Interviewer: The binder covers a patch of helices, strands and a loop on a FeoA family protein from Pumilibacter.

The target sequence is: MTLLDAQVNTKYKVCGVSGEGNARRRLLDMGFTPECSLYIAGVAPMGGTVLVGLRGFLVALREDAASLIQIKAAS

The starting nanobody is: QVQLAESGGGLVQAGGSLRLSCAASGRTDSIFNLGWFRQAPGKERDFVAGIKLSDGRLYYADSVKGRFTITRDNYKNTLYLQMDSLKPEDTAVYYCKGEAETDDPVLAYDVWGQGTLVTVSS

The two are predicted to dock like this:
Amino acid sequence: MTLLDAQVNTKYKVCGVSGEGNARRRLLDMGFTPECSLYIAGVAPMGGTVLVGLRGFLVALREDAASLIQIKAAS
Amino acid sequence: QVQLAESGGGLVQAGGSLRLSCAASGRTDSIFNLGWFRQAPGKERDFVAGIKLSDGRLYYADSVKGRFTITRDNYKNTLYLQMDSLKPEDTAVYYCKGEAETDDPVLAYDVWGQGTLVTVSS
Repeated sequence: MTLLDAQVNTKYKVCGVSGEGNARRRLLDMGFTPECSLYIAGVAPMGGTVLVGLRGFLVALREDAASLIQIKAAS
Repeated sequence: QVQLAESGGGLVQAGGSLRLSCAASGRTDSIFNLGWFRQAPGKERDFVAGIKLSDGRLYYADSVKGRFTITRDNYKNTLYLQMDSLKPEDTAVYYCKGEAETDDPVLAYDVWGQGTLVTVSS
């Protein structure tokens, strides 16, 4: 499952980041790395943006970037 | 960057109509979502209606479906909100919001207009 399938206010762990090139590199640099904990703080009413909590920070990701992040249940 | 300017607010009696405009300027080709939010006194901003520009899909909050209509003029980069059958509960400051891309390959940013007041009297 990807970050786009995630439920609001639910904790997950990153499995990995798919894709190639600049977006994947950028996501890894931001800390979307295997076993990193995250949660979905919100989604835009029309889609297109996902608000993600990562290590105490909130990040507004474009929908196409969020689709690259593979996730699993935290517990 | 992107700037948004709202217009068209005012005082209207219940059952009346108003049309709000949101004119976008600057790097308007970076906008992928454009819509309306409103904030009544003492409340948070709530989504009203908007358009996803990638596919043209329209979105409406349940409280306004059937009464409000989104249209746009791509030539003028302007989004319109036609508000019909207005109720006192629609009284709020209405804000245009854009979601836009940047040079960052994964991040987006929000831009807000200054707001336009709509007062619906009973």

How do they meet?

Designer: All structures and outcomes here are computed, not measured. Numbering runs sequentially along each chain, without an antibody scheme. The binder's CDR3 lies along target A60 to R62 and against the helix bearing target R26. Its F37, F47, N33 and Y59 gather around target P45 and M46.

Interviewer: Binder F32, in CDR1, rests on target G48, while A100 and Y109 in CDR3 have no steady contact. Would dropping F32Y, A100V and Y109L mean missing a better binder?

Designer: No, predicted binding is about the same. Y32 still rests on target G48, and the other two remain out of contact.

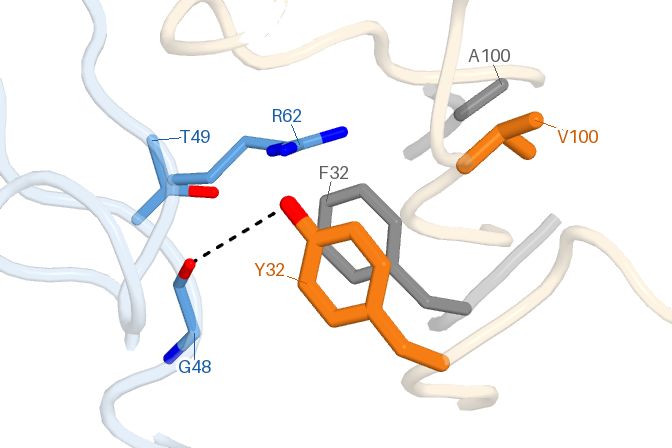
F32Y and A100V near target G48, T49 and R62, with old side chains gray, new ones orange and target residues blue. Here and below, any dashes link polar atoms that lie close in one sampled model; the text goes by what most predictions agree on, which may be fewer bonds.

Interviewer: Binder E101 forms a salt bridge with target R62. Evaluate F32Y, A100V and E101R: better, worse or equivalent?

Designer: Equivalent, by prediction. Y32 hydrogen-bonds to target G48 and T49, perhaps offsetting the like charges of R101 and target R62.

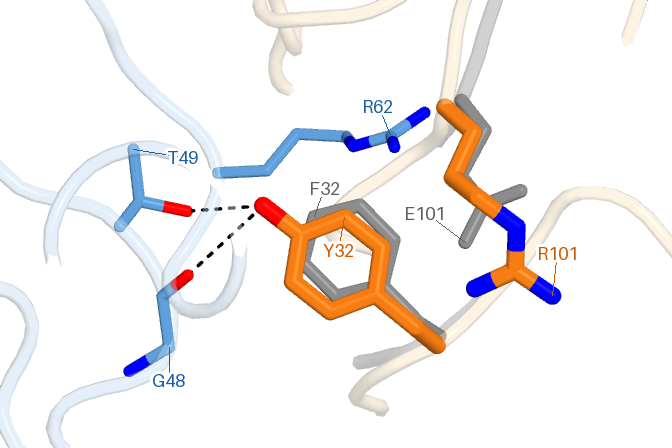
F32Y and E101R near target G48, T49 and R62.

Interviewer: Binder K52, in CDR2, pairs with target E63. True or false: F32Y, K52R and Y109E would boost affinity.

Designer: True, predicted affinity rises, making this the running best. Y32 hydrogen-bonds to target T49, but R52 loses the salt bridge and E109 has no steady partner, so the contacts don't readily explain the gain.

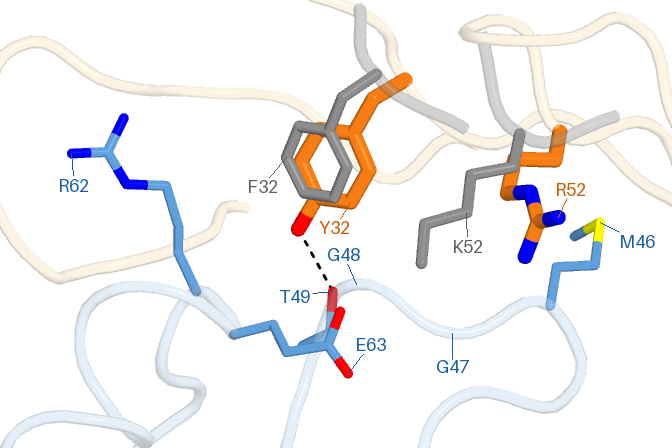
F32Y and K52R near target M46, G48, T49 and E63.

Interviewer: Binder P105 sits against target N22, A23 and R26 and bonds through its backbone to target R62. L34 grazes target M46, and D103 has no steady contact. Could L34M, D103E and P105I weaken the interaction?

Designer: Yes, the prediction is far weaker. I105 loses target R26 and R62. Proline's rigid ring may hold the loop in shape.

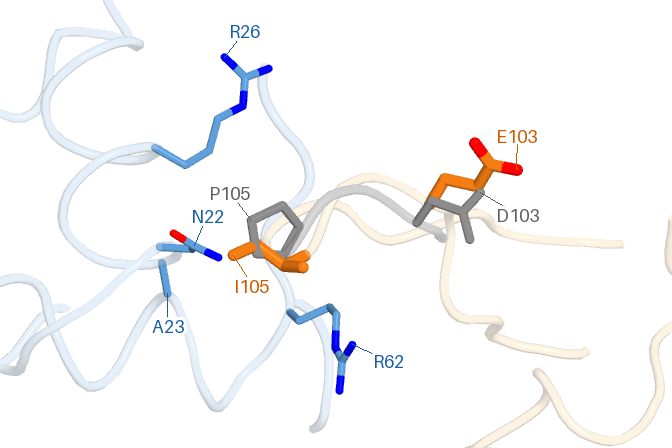
P105I and D103E near target N22, A23, R26 and R62.

Interviewer: Binder G35 and R52 only brush target M46, and E101 lies against target R62. Would skipping G35L, R52K and E101R cost us a better binder?

Designer: Yes, keep this candidate; it is predicted to bind better and becomes the running best. L35 packs against target M46, while K52 bonds to that residue's backbone and regains target E63. Enclosing the greasy methionine plausibly helps, though no mutation is isolated.

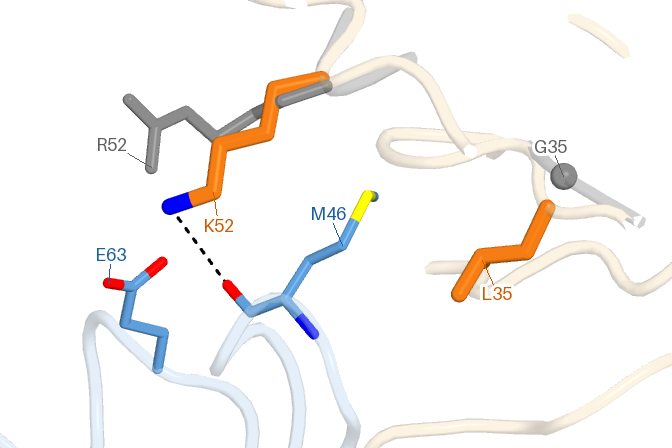
R52K and G35L near target M46 and E63, with the old binder laid onto the new pose.

Interviewer: Binder N33 contacts target M46, and L107 skims target M30 and the strand. A108 touches target T49 and R62 and pairs backbones with target A60. How do N33Y, L107V and A108Y compare?

Designer: Far worse, in the model. Y33 gains a bond to target E63, but Y108 loses the backbone pairing, and Y32 loses its hydrogen bonds. Tyrosine may be too bulky beside the strand.

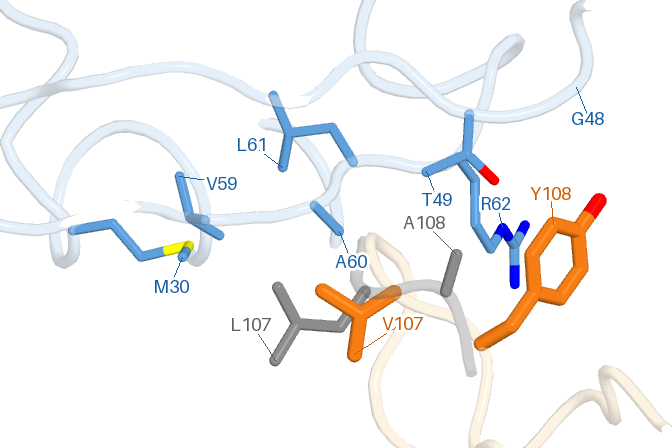
A108Y and L107V near target T49, A60 and R62.

Interviewer: Binder D104 forms a salt bridge with target R26, I51 grazes target M46, and A100 has no steady contact. True or false: I51F, A100V and D104E raise affinity.

Designer: True, computed affinity goes up, and this becomes the running best. E104 keeps the bridge, and both it and L107 gain backbone bonds to target R62. F51 and V100 make only glancing contact, so glutamate's longer reach may be what lets the loop settle.

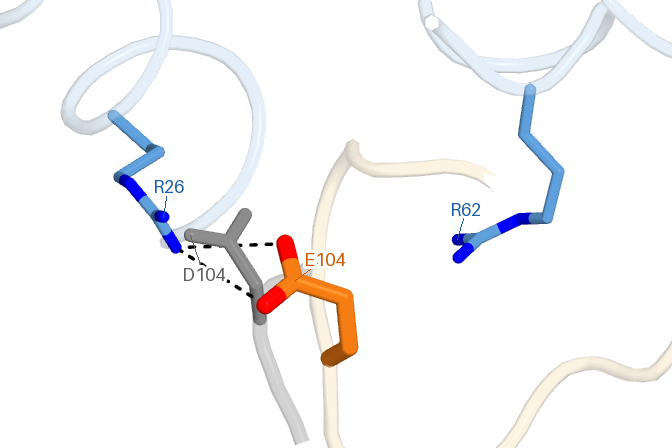
D104E near target R26 and R62.

Interviewer: Binder Y59 lies against target M46, while L107 and A108 make backbone bonds to target R62 and A60. Could Y59S, L107W and A108V weaken binding?

Designer: Yes, the prediction falls sharply, and the model cannot place the binder reliably. Added bulk may disrupt the strand pairing, but that is conjecture.

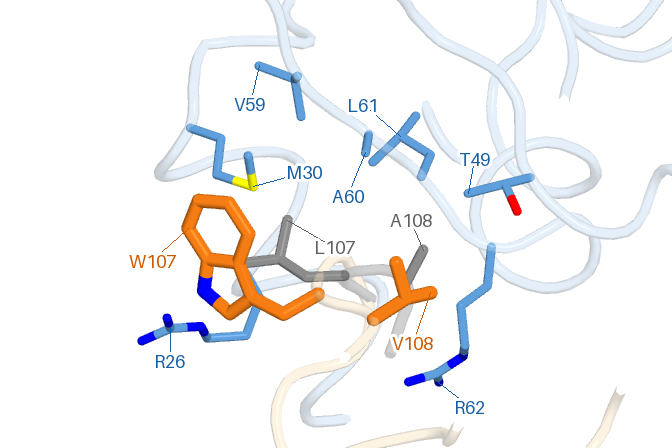
A108V and L107W near target M30, A60 and R62.

Interviewer: Binder V106 nestles among target A23, R26, L27, L61 and A65, pairing backbones with target R62. N33 and L34 are by target M46. Would dropping N33D, L34I and V106N be a loss?

Designer: No, drop them; predicted binding declines steeply. N106 keeps the pairing and bonds to target A23, but loses target R26 and L61. A polar amide probably suits this largely hydrophobic pocket poorly.

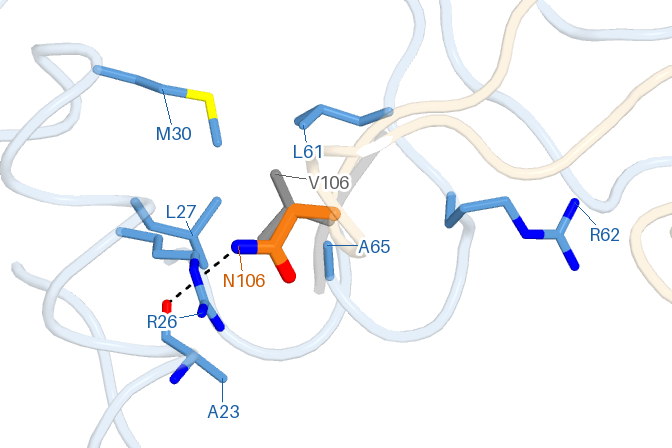
V106N near target A23, L27, L61 and A65.

Interviewer: Binder R101 now pairs with target D64, E104 pairs with target R26, and V106 fills the pocket. Evaluate R101Y, E104D and V106L.

Designer: A much worse binder is predicted, with no trustworthy placement. Leucine may overfill the pocket, though losing R101's charge or shortening E104 could also matter.

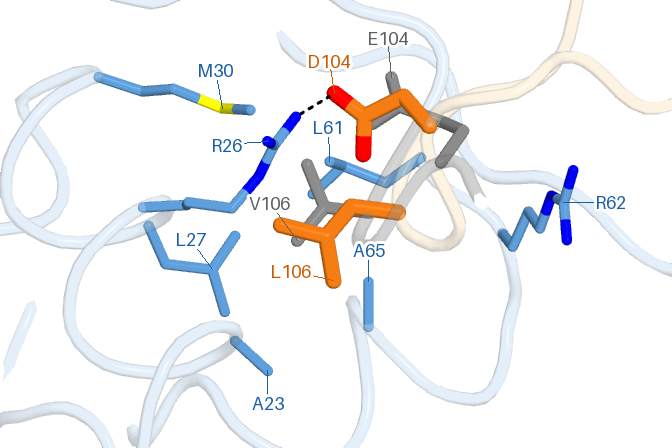
V106L and E104D near target R26, L27, L61 and R62.

Interviewer: Binder F51 grazes target M46, K52 holds target M46 and E63, and P105 meets target N22 and R26. True or false: F51W, K52L and P105A improve affinity.

Designer: False; predicted affinity plunges, and the binding geometry is uncertain. Leucine cannot form lysine's salt bridge, and alanine may loosen the loop.

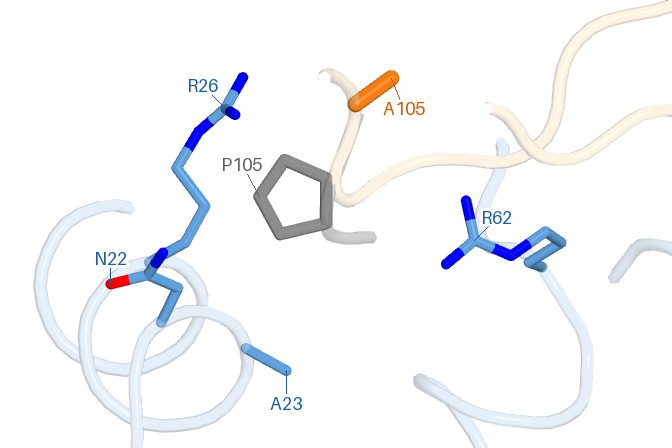
P105A near target N22, R26 and R62, with the variant laid onto the earlier design's pose.

Interviewer: Might K52R, R101K and P105V weaken things? They replace the partners of target E63, D64 and N22, respectively.

Designer: Yes, greatly, by prediction, and no dependable pose emerges. Both charges are preserved and R52 appeared in an earlier improvement, so I suspect the lost proline.

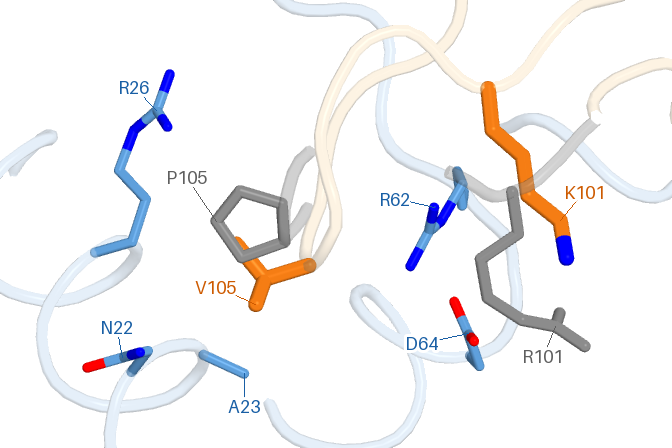
P105V and R101K near target N22, R26, R62 and D64.

Interviewer: Binder Y32 bonds to target G48 and leans on target R62, F51 grazes target M46, and V106 occupies the pocket. Should I drop Y32Q, F51Q and V106T?

Designer: Yes, expected binding is far poorer, and the pose is unresolved. Threonine has valine's shape, but its hydroxyl may be costly to bury. Either glutamine could also contribute.

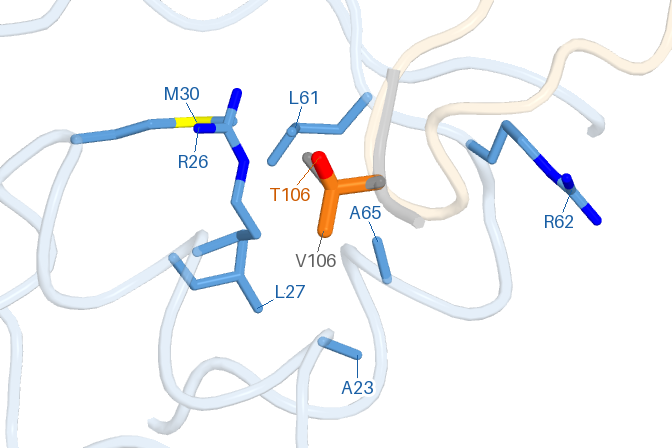
V106T near target A23, L27, L61 and A65.

Interviewer: Binder L34 and F51 brush target M46, and Y59 packs against it. Are L34V, F51L and Y59H better, worse or equivalent?

Designer: Equivalent in the model, so the running best stays. H59 still covers target M46, suggesting another ring can serve, and the other two remain peripheral.

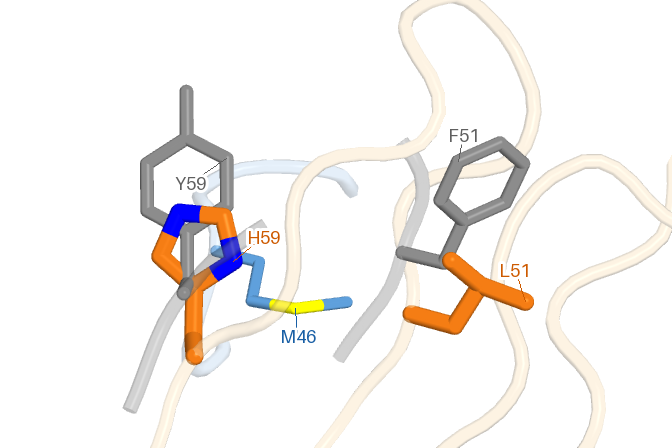
Y59H and F51L near target M46.

Interviewer: Binder L35 and K52 both hold target M46, and P105 rests against the helix. True or false: L35G, K52R and P105D boost affinity.

Designer: False; predicted affinity drops heavily, without a credible pose. G35 and R52 coexisted in an earlier running best, which again casts suspicion on replacing proline.

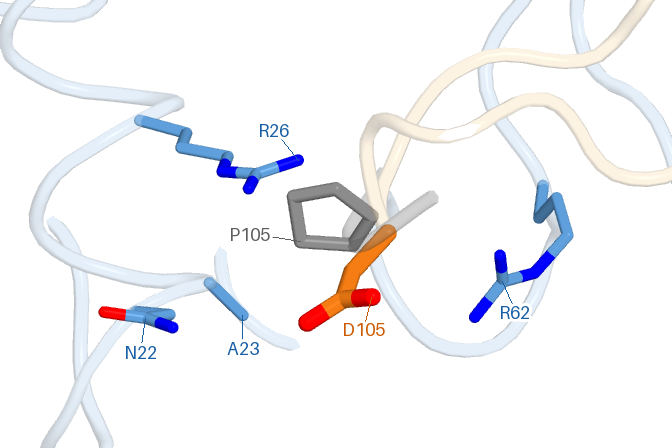
P105D near target N22, A23, R26 and R62.

Interviewer: Could L35V, L107F and A108K weaken the interaction? The current residues contact target M46, R62 and A60, respectively.

Designer: Yes, the computed loss is large. V35 keeps its contact and F107 gains packing on target M30, V59 and L61, but K108 loses the backbone pairing with target A60. Extra packing apparently cannot compensate.

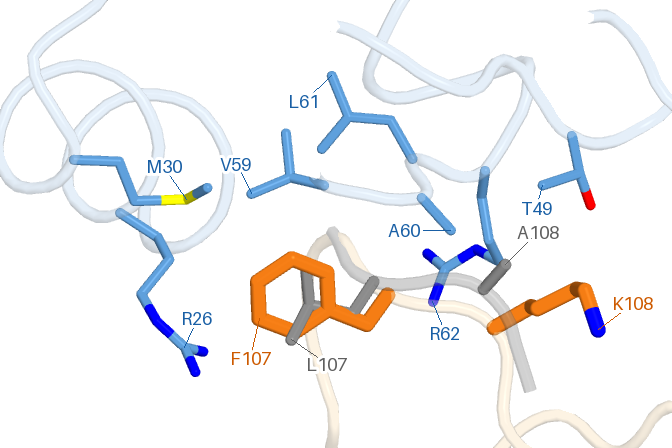
L107F and A108K near target M30, V59, A60 and L61.

Interviewer: Binder L34 and L35 are by target M46, and E99 skims target A44, G48 and T49. Would omitting L34Y, L35F and E99V mean missing an improvement?

Designer: No, predicted binding is much worse, with no reliable placement. Two new aromatic rings may crowd the binder's core or the space around target M46.

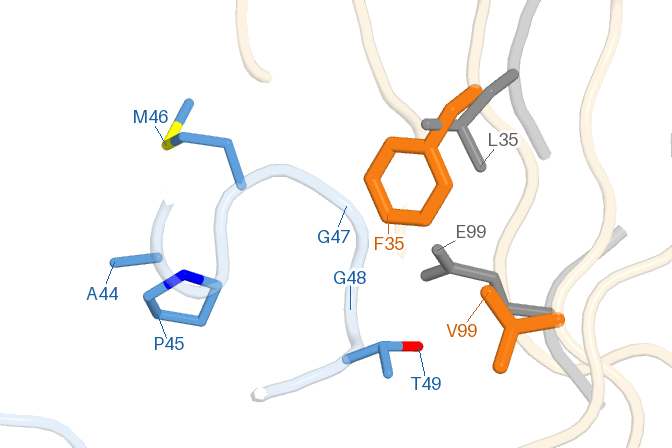
L35F and E99V near target P45, M46 and T49.

Interviewer: Binder E99 lightly touches the target loop, E109 grazes target R62, and P105 meets target N22 and R26. Evaluate E99L, P105A and E109A.

Designer: Far worse by prediction, and the pose is again doubtful. Proline is the main contact replaced, though removing two negative charges may matter too.

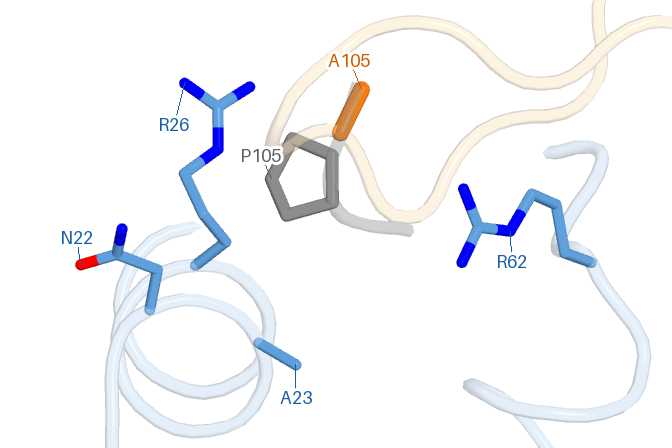
P105A near target N22, A23, R26 and R62.

Interviewer: Binder F51 grazes target M46, P105 lies on the helix, and D110 has no steady contact. True or false: F51W, P105T and D110E increase affinity.

Designer: False; predicted affinity goes down. T105 keeps the backbone bond to target R62 but leaves target N22 and R26, and E104 loses its salt bridge. The loop seems to rearrange without proline.

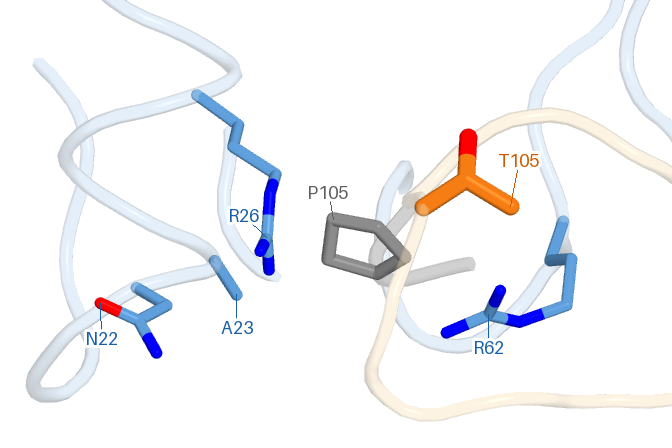
P105T near target N22, R26 and R62.

Interviewer: Which design is best overall?

Designer: The one carrying F32Y, G35L, I51F, A100V, E101R, D104E and Y109E, with K52 restored. It is predicted to bind far better than the start, with a confidently modelled interface.

Its sequence is: QVQLAESGGGLVQAGGSLRLSCAASGRTDSIYNLLWFRQAPGKERDFVAGFKLSDGRLYYADSVKGRFTITRDNYKNTLYLQMDSLKPEDTAVYYCKGEVRTDEPVLAEDVWGQGTLVTVSS

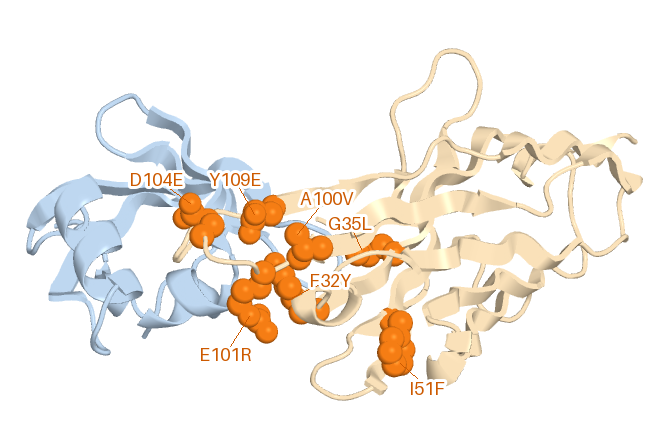
The final complex, with the target pale blue, the binder pale orange and side chains that differ from the start as orange spheres.

Interviewer: What does this target want from a binder?

Designer: The predictions favor a CDR3 with proline at 105, valine in the hydrophobic pocket at 106 and a small alanine at 108, its backbone bonded to target A60 and R62. They favor glutamate at 104 for target R26, lysine at 52 for target E63, and tyrosine at 32 for target G48. Arginine at 101 reaches target D64 despite the nearby like charge. Binder L35, F37, F47 and a ring at 59 cover target P45 and M46.

They argue against replacing P105, making 106 polar or larger, and enlarging 108. Those mutations always came with others, so each warning is an inference from a recurring pattern.